Student: A tryptophan stands out in this site on the pyocin activator protein PrtN from Snodgrassella alvi. How does our antibody Fv sit around it?

The target is: MKKYDYKPAIPLNVVIEDWFPDLTFATAKKKAAKQQLPFPVFKIRPSNKAPYMVRILDLANTLKRTSDVAVEDWTSMHI

The starting design is: VH: EVQLVQSGAEVKKPGESLKISCKGSGRTSKFDGIGWVRQMPGKGLEWMGIISPGSSRTRYSPSFQGQVTISADKSITTAYLQWSSLKASDTAMYYCARLGLVKILDYWGQGTLVTVSS VL: DIVMTQTPLSSPVTLGQPASISCRSSQSLLMVPGFDLLSWLQQRPGQPPRLLIYDVSNRFSGVPDRFSGSGAGTDFTLKISRVEAEDVGVYYCMQNLRLPLTFGGGTKVEIK

Predicted complex (target, then binder):
């Protein structure tokens, strides 16, 4: 995807800045460590210093599902 | 139901300050933001910036950085747009809109007409 | 910034006839295959904008099925299959891939 220079995965901080403005990166790292983010994260290697990474396809699937849920909630409020 | 209610129309003189408000109800998502959009008379839509009330983070369009201040009162889910010194060129309709997770402007306020005349 | 260009600027149509509005982006709006981040808004005279279409082709709740969206990449189309009097207004495309969010210049639909 051109937005991310066709990279298959990007750092968690970029994802939070772009798509999850209600979270600080510090909070997002805590949630990542507890597997409490709405999308999978991974580290390239087992190190406390290694950044959390997010696969672009996993991010897109999360964003697409969240968009569908928001539309569904609106419809329920207006039926 | 999601509703955005904006403060009433304003008539001001150049150099005066102004703060307009946008109060949301029915907001349930942690990832919702409030965006501000300007529409100059007879013109199209311009995105000014966004605030995420939960984190209080703001992001401005480059065209509006330093020109306005966007803020929020987290406890009552109200966002504000303010000018320290209005110009005649600030005459416009100002809308707030909810910014969903994928940056969709799904629910819009009724607009606040700001008229700045010498 | 992603520049959004709409054509035509004005679309006078006969009641009951179709209308077609084009939107082009200066950069691809594709996030992944099948997921382009483009929306369409309608602004009736004297009213705020309202969301019509999100993610290229998904109608927002309460939007009549005479409105449809299509396209991918940099080229997108909004169609109204049979224009009704209530469809008079200005239509905007908007990209939601990158900040700043950017809008097309608008297309005025009016009954001739």
């Amino acid at each position: 995807m051109k937005k991310y220079d066709y990279k298959p995965a990007i750092p968690l901080n970029v994802v939070i800045e772009d798509w999850f403005p209600d979270l600080t990166f510090a909070t997002a790292k805590k949630k990542a460590a507890k597997q409490q983010l709405p999308f999978p994260v991974f580290k390239i290697r087992p190190s406390n210093k290694a950044p959390y990474m997010v696969r672009i396809l996993d991010l897109a699937n999360t964003l697409k599902r969240t968009s569908d849920v928001a539309v569904e909630d609106w419809t329920s409020m207006h039926i | 139901e999601v509703q955005l209610v904006q403060s009433g129309a304003e008539v001001k003189k150049p150099g005066e300050s102004l703060k307009i408000s946008c109060k949301g109800s029915g907001r349930t998502s942690k990832f919702d933001g409030i965006g501000w959009v300007r529409q100059m008379p007879g013109k199209g839509l311009e995105w000014m910036g966004i605030i995420s009330p939960g984190s209080s983070r703001t992001r401005y369009s480059p065209s509006f950085q330093g020109q306005v201040t966007i803020s929020a009162d987290k406890s009552i889910t109200t966002a504000y747009l303010q000018w320290s010194s209005l110009k005649a060129s600030d005459t416009a309709m100002y809308y707030c809109a909810r910014l969903g997770l994928v940056k969709i402007l799904d629910y819009w306020g009724q607009g606040t007409l700001v008229t700045v005349s010498s | 910034d992603i520049v959004m260009t709409q054509t035509p600027l004005s679309s006078p149509v006969t009641l009951g006839q179709p209308a077609s509005i084009s939107c082009r982006s200066s950069q691809s709006l594709l996030m992944v295959p099948g997921f382009d981040l483009l929306s369409w808004l309608q602004q009736r005279p004297g009213q705020p904008p309202r969301l019509l279409i999100y993610d290229v082709s998904n109608r927002f709740s309460g939007v009549p099925d005479r409105f449809s969206g299509s396209g991918a990449g940099t080229d997108f189309t909004l169609k109204i299959s049979r224009v009704e009097a209530e469809d008079v207004g200005v239509y905007y495309c908007m990209q939601n891939l990158r900040l700043p969010l950017t809008f097309g210049g608008g297309t005025k639909v009016e009954i001739k």

Tutor: The structures are computer models, and every effect on binding is predicted from them rather than measured. Numbering runs sequentially along each chain, with no antibody scheme.

That residue is target Trp19, touched by light Met31 and Leu37. Light Met31, Val32 and Phe35 lie against the target helix carrying Ala60 and Leu63, which heavy CDR3 also reaches. Heavy CDR2 meets the target loop at Pro21 and Asp22. We compare each mutant with the incumbent, the best design so far.

Student: What happens with heavy I104Q in CDR3, light Y54F in the framework and light D55K in CDR2?

Tutor: This mutant is predicted to bind better and becomes the incumbent. Light Asp55 only grazes target Ser67, whereas lysine packs against it and forms a hydrogen bond. Light residue 54 keeps a faint touch on Ser67 but loses one on target Asp68, and heavy residue 104 gives up its marginal contact with Ser67.

The pose also shifts: heavy Val102 gains target Ser67, while the losses include a salt bridge from heavy Arg57 to target Glu17. A long, positive side chain plausibly suits the neighborhood of Asp68 better than an acid, but the three mutations share the credit.

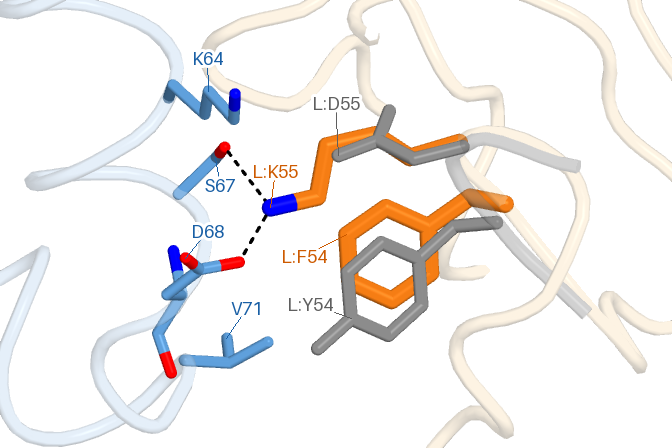
Light D55K and Y54F beside target Lys64, Ser67, Asp68 and Val71, with old side chains gray, new ones orange and target residues blue. Throughout, dashed lines are the polar contacts of just the one model drawn; the discussion ignores those that don't recur across predictions.

Student: How about light F35Q, in CDR1?

Tutor: It is a far poorer predicted binder. The phenylalanine ring rests on target Ala60, Leu63 and Lys64, and with glutamine the antibody has no reliable placement. A polar amide is probably a poor substitute on that largely nonpolar helix face.

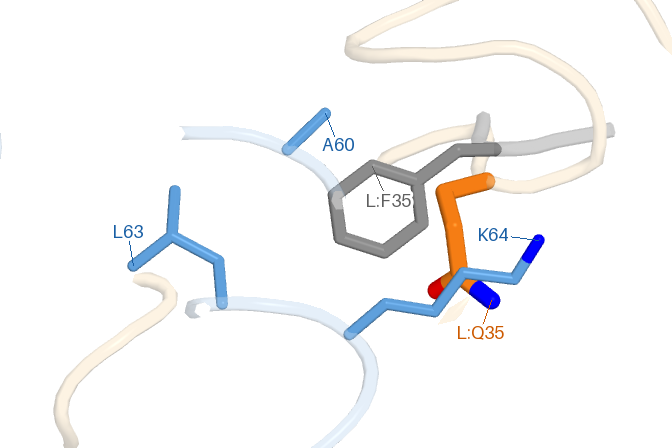
Light F35Q laid onto the incumbent's pose, with target Ala60, Leu63 and Lys64.

Student: And two tyrosines, heavy T28Y in CDR1 and heavy G54Y in CDR2?

Tutor: The calculation disfavors the pair. Heavy Tyr28 brushes target Glu72, where threonine has no steady contact. Heavy Tyr54 keeps glycine's backbone hydrogen bond to target Asp22 and adds packing there. These contacts don't explain the decline, but they show that touching more of the target need not help.

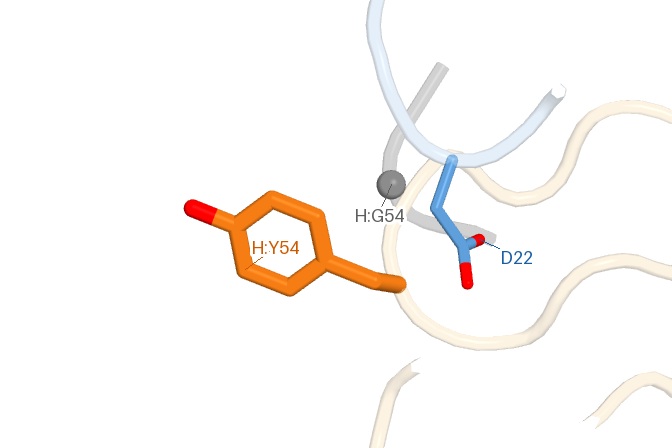
Heavy G54Y beside target Asp22.

Student: Light N96Q lengthens a CDR3 side chain by one methylene. How does it fare?

Tutor: It is predicted to bind far worse. The asparagine only skims target Trp19, yet the mutant cannot be positioned with confidence. So faint a contact hardly accounts for that; perhaps the shorter amide supports the loop's shape.

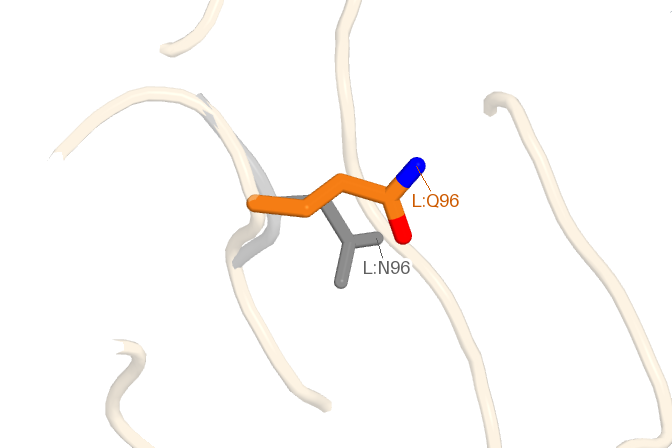
Light N96Q laid onto the incumbent's pose, with no target residue close enough to draw.

Student: What about V102M with Y107I, both in heavy CDR3?

Tutor: That combination is strongly disfavored by the calculation. Heavy Val102 sits against target Ser67, while heavy Tyr107 has no lasting target contact. The mutant yields no trustworthy pose. Methionine may be too long for the space, or losing the tyrosine may unsettle the loop.

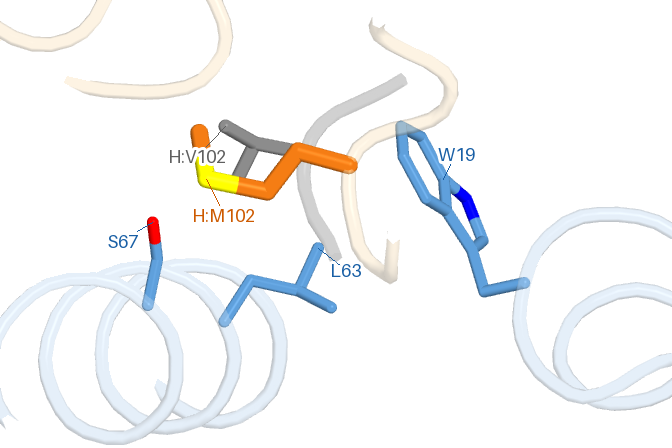
Heavy V102M with target Trp19, Leu63 and Ser67.

Student: Suppose heavy R98S and V102F, in CDR3, come together with light F35D.

Tutor: Predicted binding is far worse. Heavy Arg98 has no steady target partner, but the other mutations put a bulky ring by target Ser67 and a charge where light Phe35 covers the helix. Either could be costly, though with three mutations and no dependable pose, the blame can't be assigned.

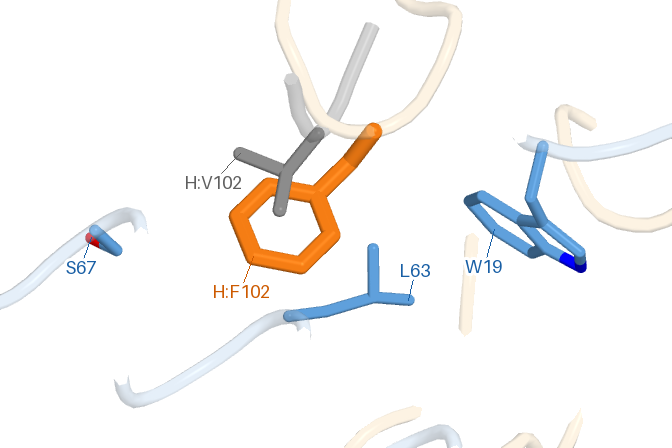
Heavy V102F with target Trp19, Leu63 and Ser67.

Student: What does light M31Y do in CDR1?

Tutor: It makes a much poorer predicted binder. The methionine nestles among target Trp19, Ile56, Leu59, Ala60 and Leu63, and tyrosine leaves the binding arrangement uncertain. I infer that this hydrophobic pocket accepts a flexible chain more readily than a rigid ring with a polar tip.

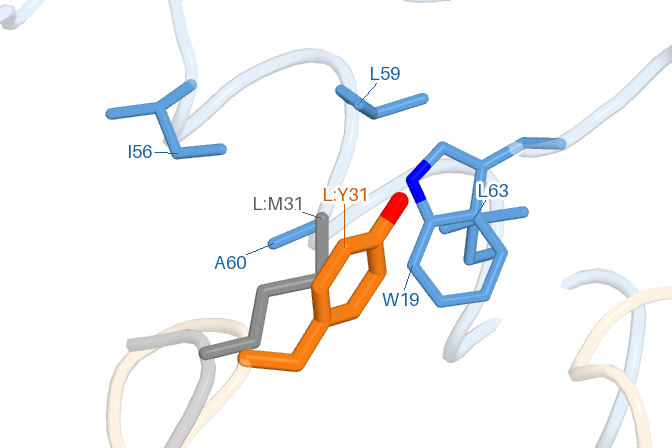
Light M31Y laid onto the incumbent's pose, among target Trp19, Ile56, Leu59, Ala60 and Leu63.

Student: And heavy S52G in CDR2, paired with light F35W?

Tutor: This one is also predicted to bind far worse, and no convincing pose emerges. Glycine removes the side chain that meets target Pro21 and Asp22, and may loosen the loop. Tryptophan may be too large for phenylalanine's place on the target helix. The pairing hides which matters more.

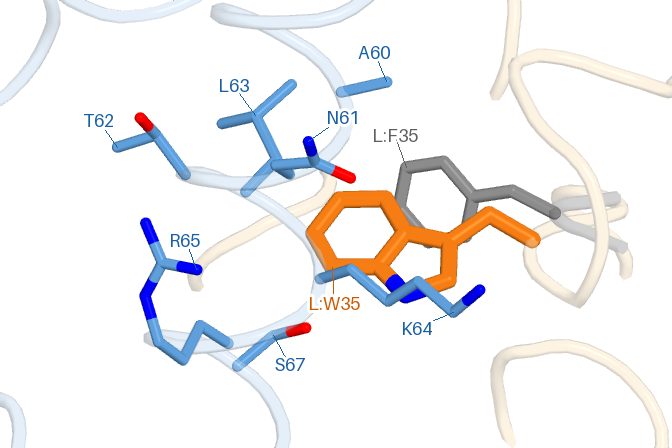
Light F35W laid onto the incumbent's pose, near target Ala60, Leu63, Lys64 and Ser67.

Student: Staying in heavy CDR2, what about S55W?

Tutor: The calculation strongly disfavors it. The serine hydrogen-bonds to the backbone of target Pro21 and fits against Asp22 and Thr24, while the mutant has no well-defined placement. Tryptophan lacks that hydroxyl and probably crowds the closely approaching loops.

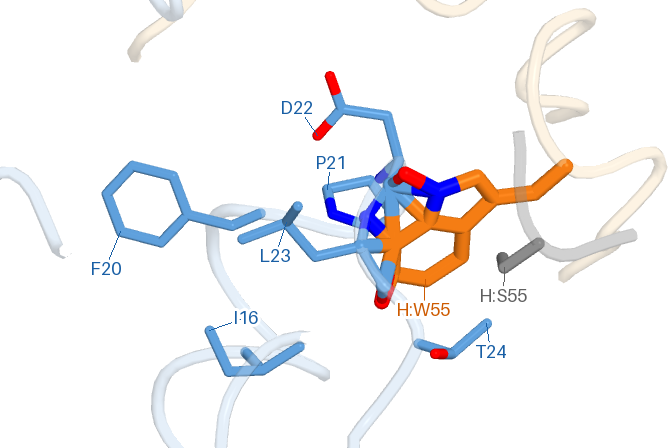
Heavy S55W beside target Ile16 and the stretch from Phe20 to Thr24.

Student: How does light V32L, in CDR1, compare?

Tutor: It is predicted to bind about equally well, so the incumbent stays. Valine contacts target Leu57 and Ala60, and leucine moves along to Ala60 and Asn61. Light Phe35 loses Ala60, while light Met31 and Arg98 pick up target Met1 and Lys3, respectively. A slightly larger aliphatic group seems to be accommodated by trading contacts.

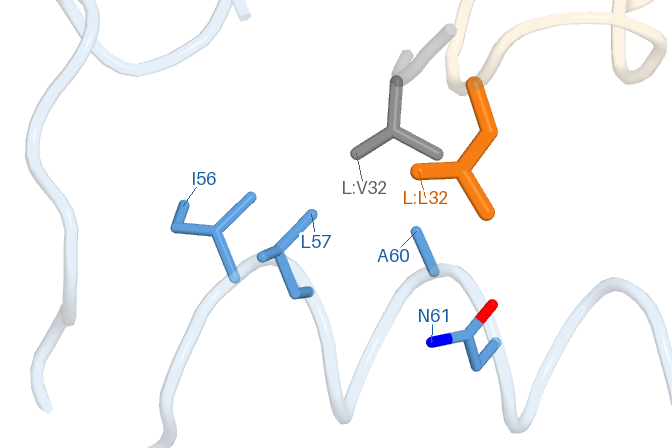
Light V32L with target Ile56, Leu57, Ala60 and Asn61.

Student: What if heavy L101F, in CDR3, is combined with light V32N?

Tutor: The result is a far poorer predicted binder. Heavy Leu101 fits among target Leu63, Thr66, Ser67 and Trp74, where a ring might be cramped. Asparagine meanwhile brings polarity to valine's spot on target Leu57 and Ala60. There is no reliable pose to check either idea against.

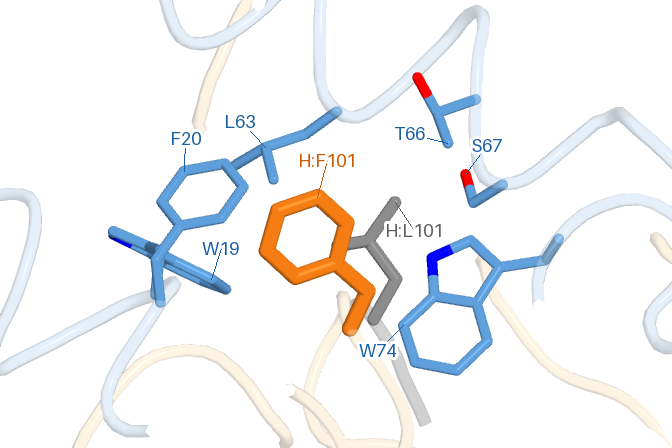
Heavy L101F laid onto the incumbent's pose, near target Leu63, Thr66, Ser67 and Trp74.

Student: What comes of heavy R27I and light L30E, one in each CDR1?

Tutor: The pair is favored by the calculation, and both mutations carry forward in a new incumbent. Neither position holds a steady target contact before or after, so contacts don't explain the gain. Both make the antibody's charge more negative, and longer-range electrostatics or loop shape might contribute.

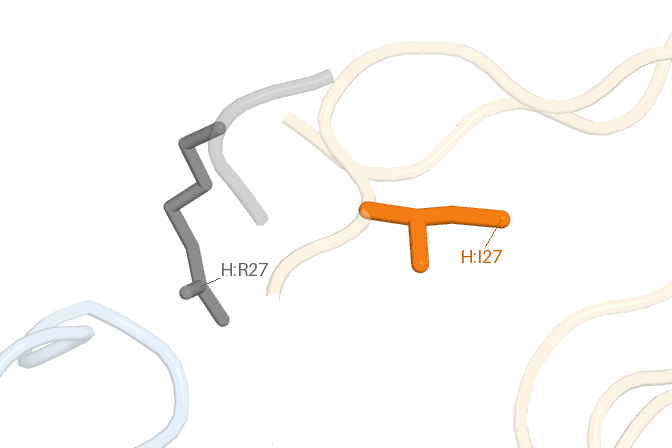
Heavy R27I, with the earlier binder laid onto the mutant's pose and no target residue close enough to draw.

Student: From there, what about light E30Q, with light L97R in CDR3?

Tutor: That mutant is predicted to bind worse, so light Glu30 and Leu97 stay. Light residue 30 still has no steady target contact. Leucine grazes target Trp19, and arginine adds only glancing contacts with target Tyr4 and Asp5. Light Arg98 gains a salt bridge to Asp5, but heavy Ser55 loses target Thr24 and light Val32 loses target Ile56. The lost packing or the more positive charge may outweigh the new bridge.

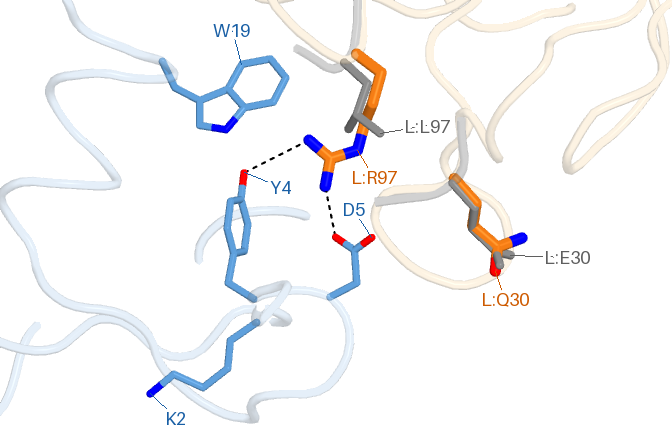
Light L97R and E30Q with target Lys2, Tyr4, Asp5 and Trp19.

Student: And light V32N on its own?

Tutor: Alone, it is predicted to bind far worse. In this incumbent, valine lies against target Ile56, Leu57 and Ala60. The mutant takes a different pose, with asparagine against target Pro40 and Asp58 and hydrogen-bonded to Asn61. Since leucine is tolerated, the position appears to need nonpolar character more than valine's exact shape.

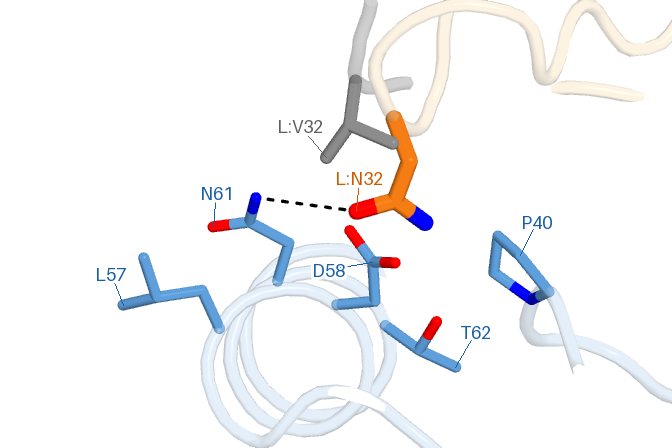
Light V32N, with the earlier binder laid onto the mutant's pose, near target Pro40, Leu57, Asp58 and Asn61.

Student: What is the effect of light R98Q, in CDR3?

Tutor: It gives a better predicted binder, which takes over as the incumbent. The arginine has no steady target contact, whereas glutamine settles against target Lys3. Light Met31 and Leu97 also gain contact with target Met1. Removing a positive charge plausibly lets this loop approach the target's lysine-rich amino terminus.

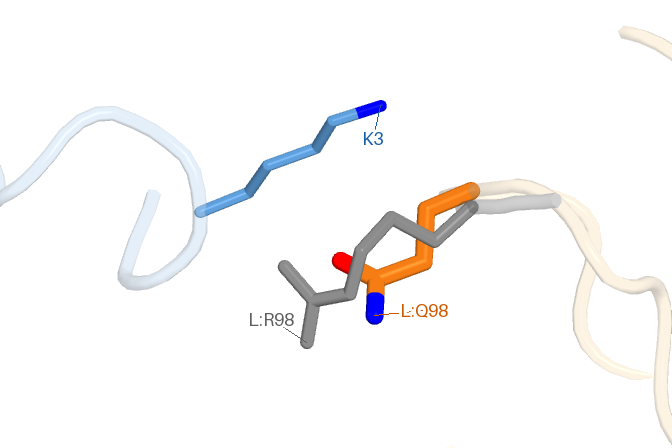
Light R98Q beside target Lys3.

Student: Which design comes out best overall?

Tutor: That latest incumbent, which is predicted to bind far better than the start and has a confidently modelled interface. It carries heavy R27I and I104Q, with light L30E, Y54F, D55K and R98Q.

Its sequence is: VH: EVQLVQSGAEVKKPGESLKISCKGSGITSKFDGIGWVRQMPGKGLEWMGIISPGSSRTRYSPSFQGQVTISADKSITTAYLQWSSLKASDTAMYYCARLGLVKQLDYWGQGTLVTVSS VL: DIVMTQTPLSSPVTLGQPASISCRSSQSLEMVPGFDLLSWLQQRPGQPPRLLIFKVSNRFSGVPDRFSGSGAGTDFTLKISRVEAEDVGVYYCMQNLQLPLTFGGGTKVEIK

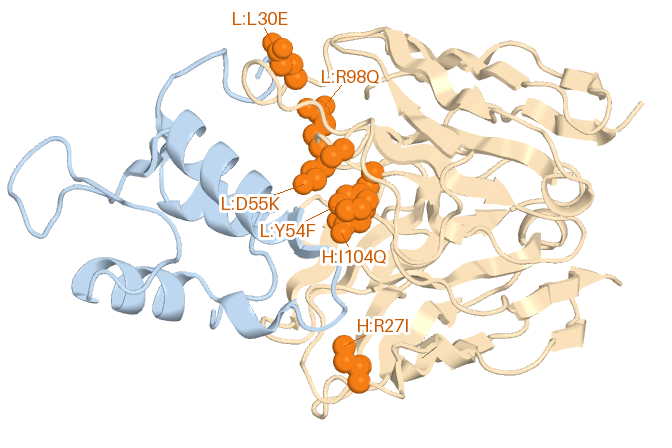
The whole final complex, with the target pale blue, the binder pale orange and side chains that differ from the start as orange spheres.

Student: So what does this target want from a binder?

Tutor: The predictions favor a closely fitted hydrophobic center over target Trp19 and the helix around Leu63. That means flexible methionine at light 31, an aliphatic residue at light 32 and phenylalanine at light 35, with heavy Leu101 and Val102 alongside. They also favor keeping light Asn96, and small residues in heavy CDR2, especially Ser55, against target Pro21 and Asp22.

At the edges, the favored design has neutral glutamine at light 98 beside target Lys3. Its light Lys55, though never tested alone, hydrogen-bonds to target Ser67 and forms a salt bridge with Asp68 in the final model. The calculation argues against polar replacements in the hydrophobic center, and against bulky aromatic rings where a slimmer side chain already fits.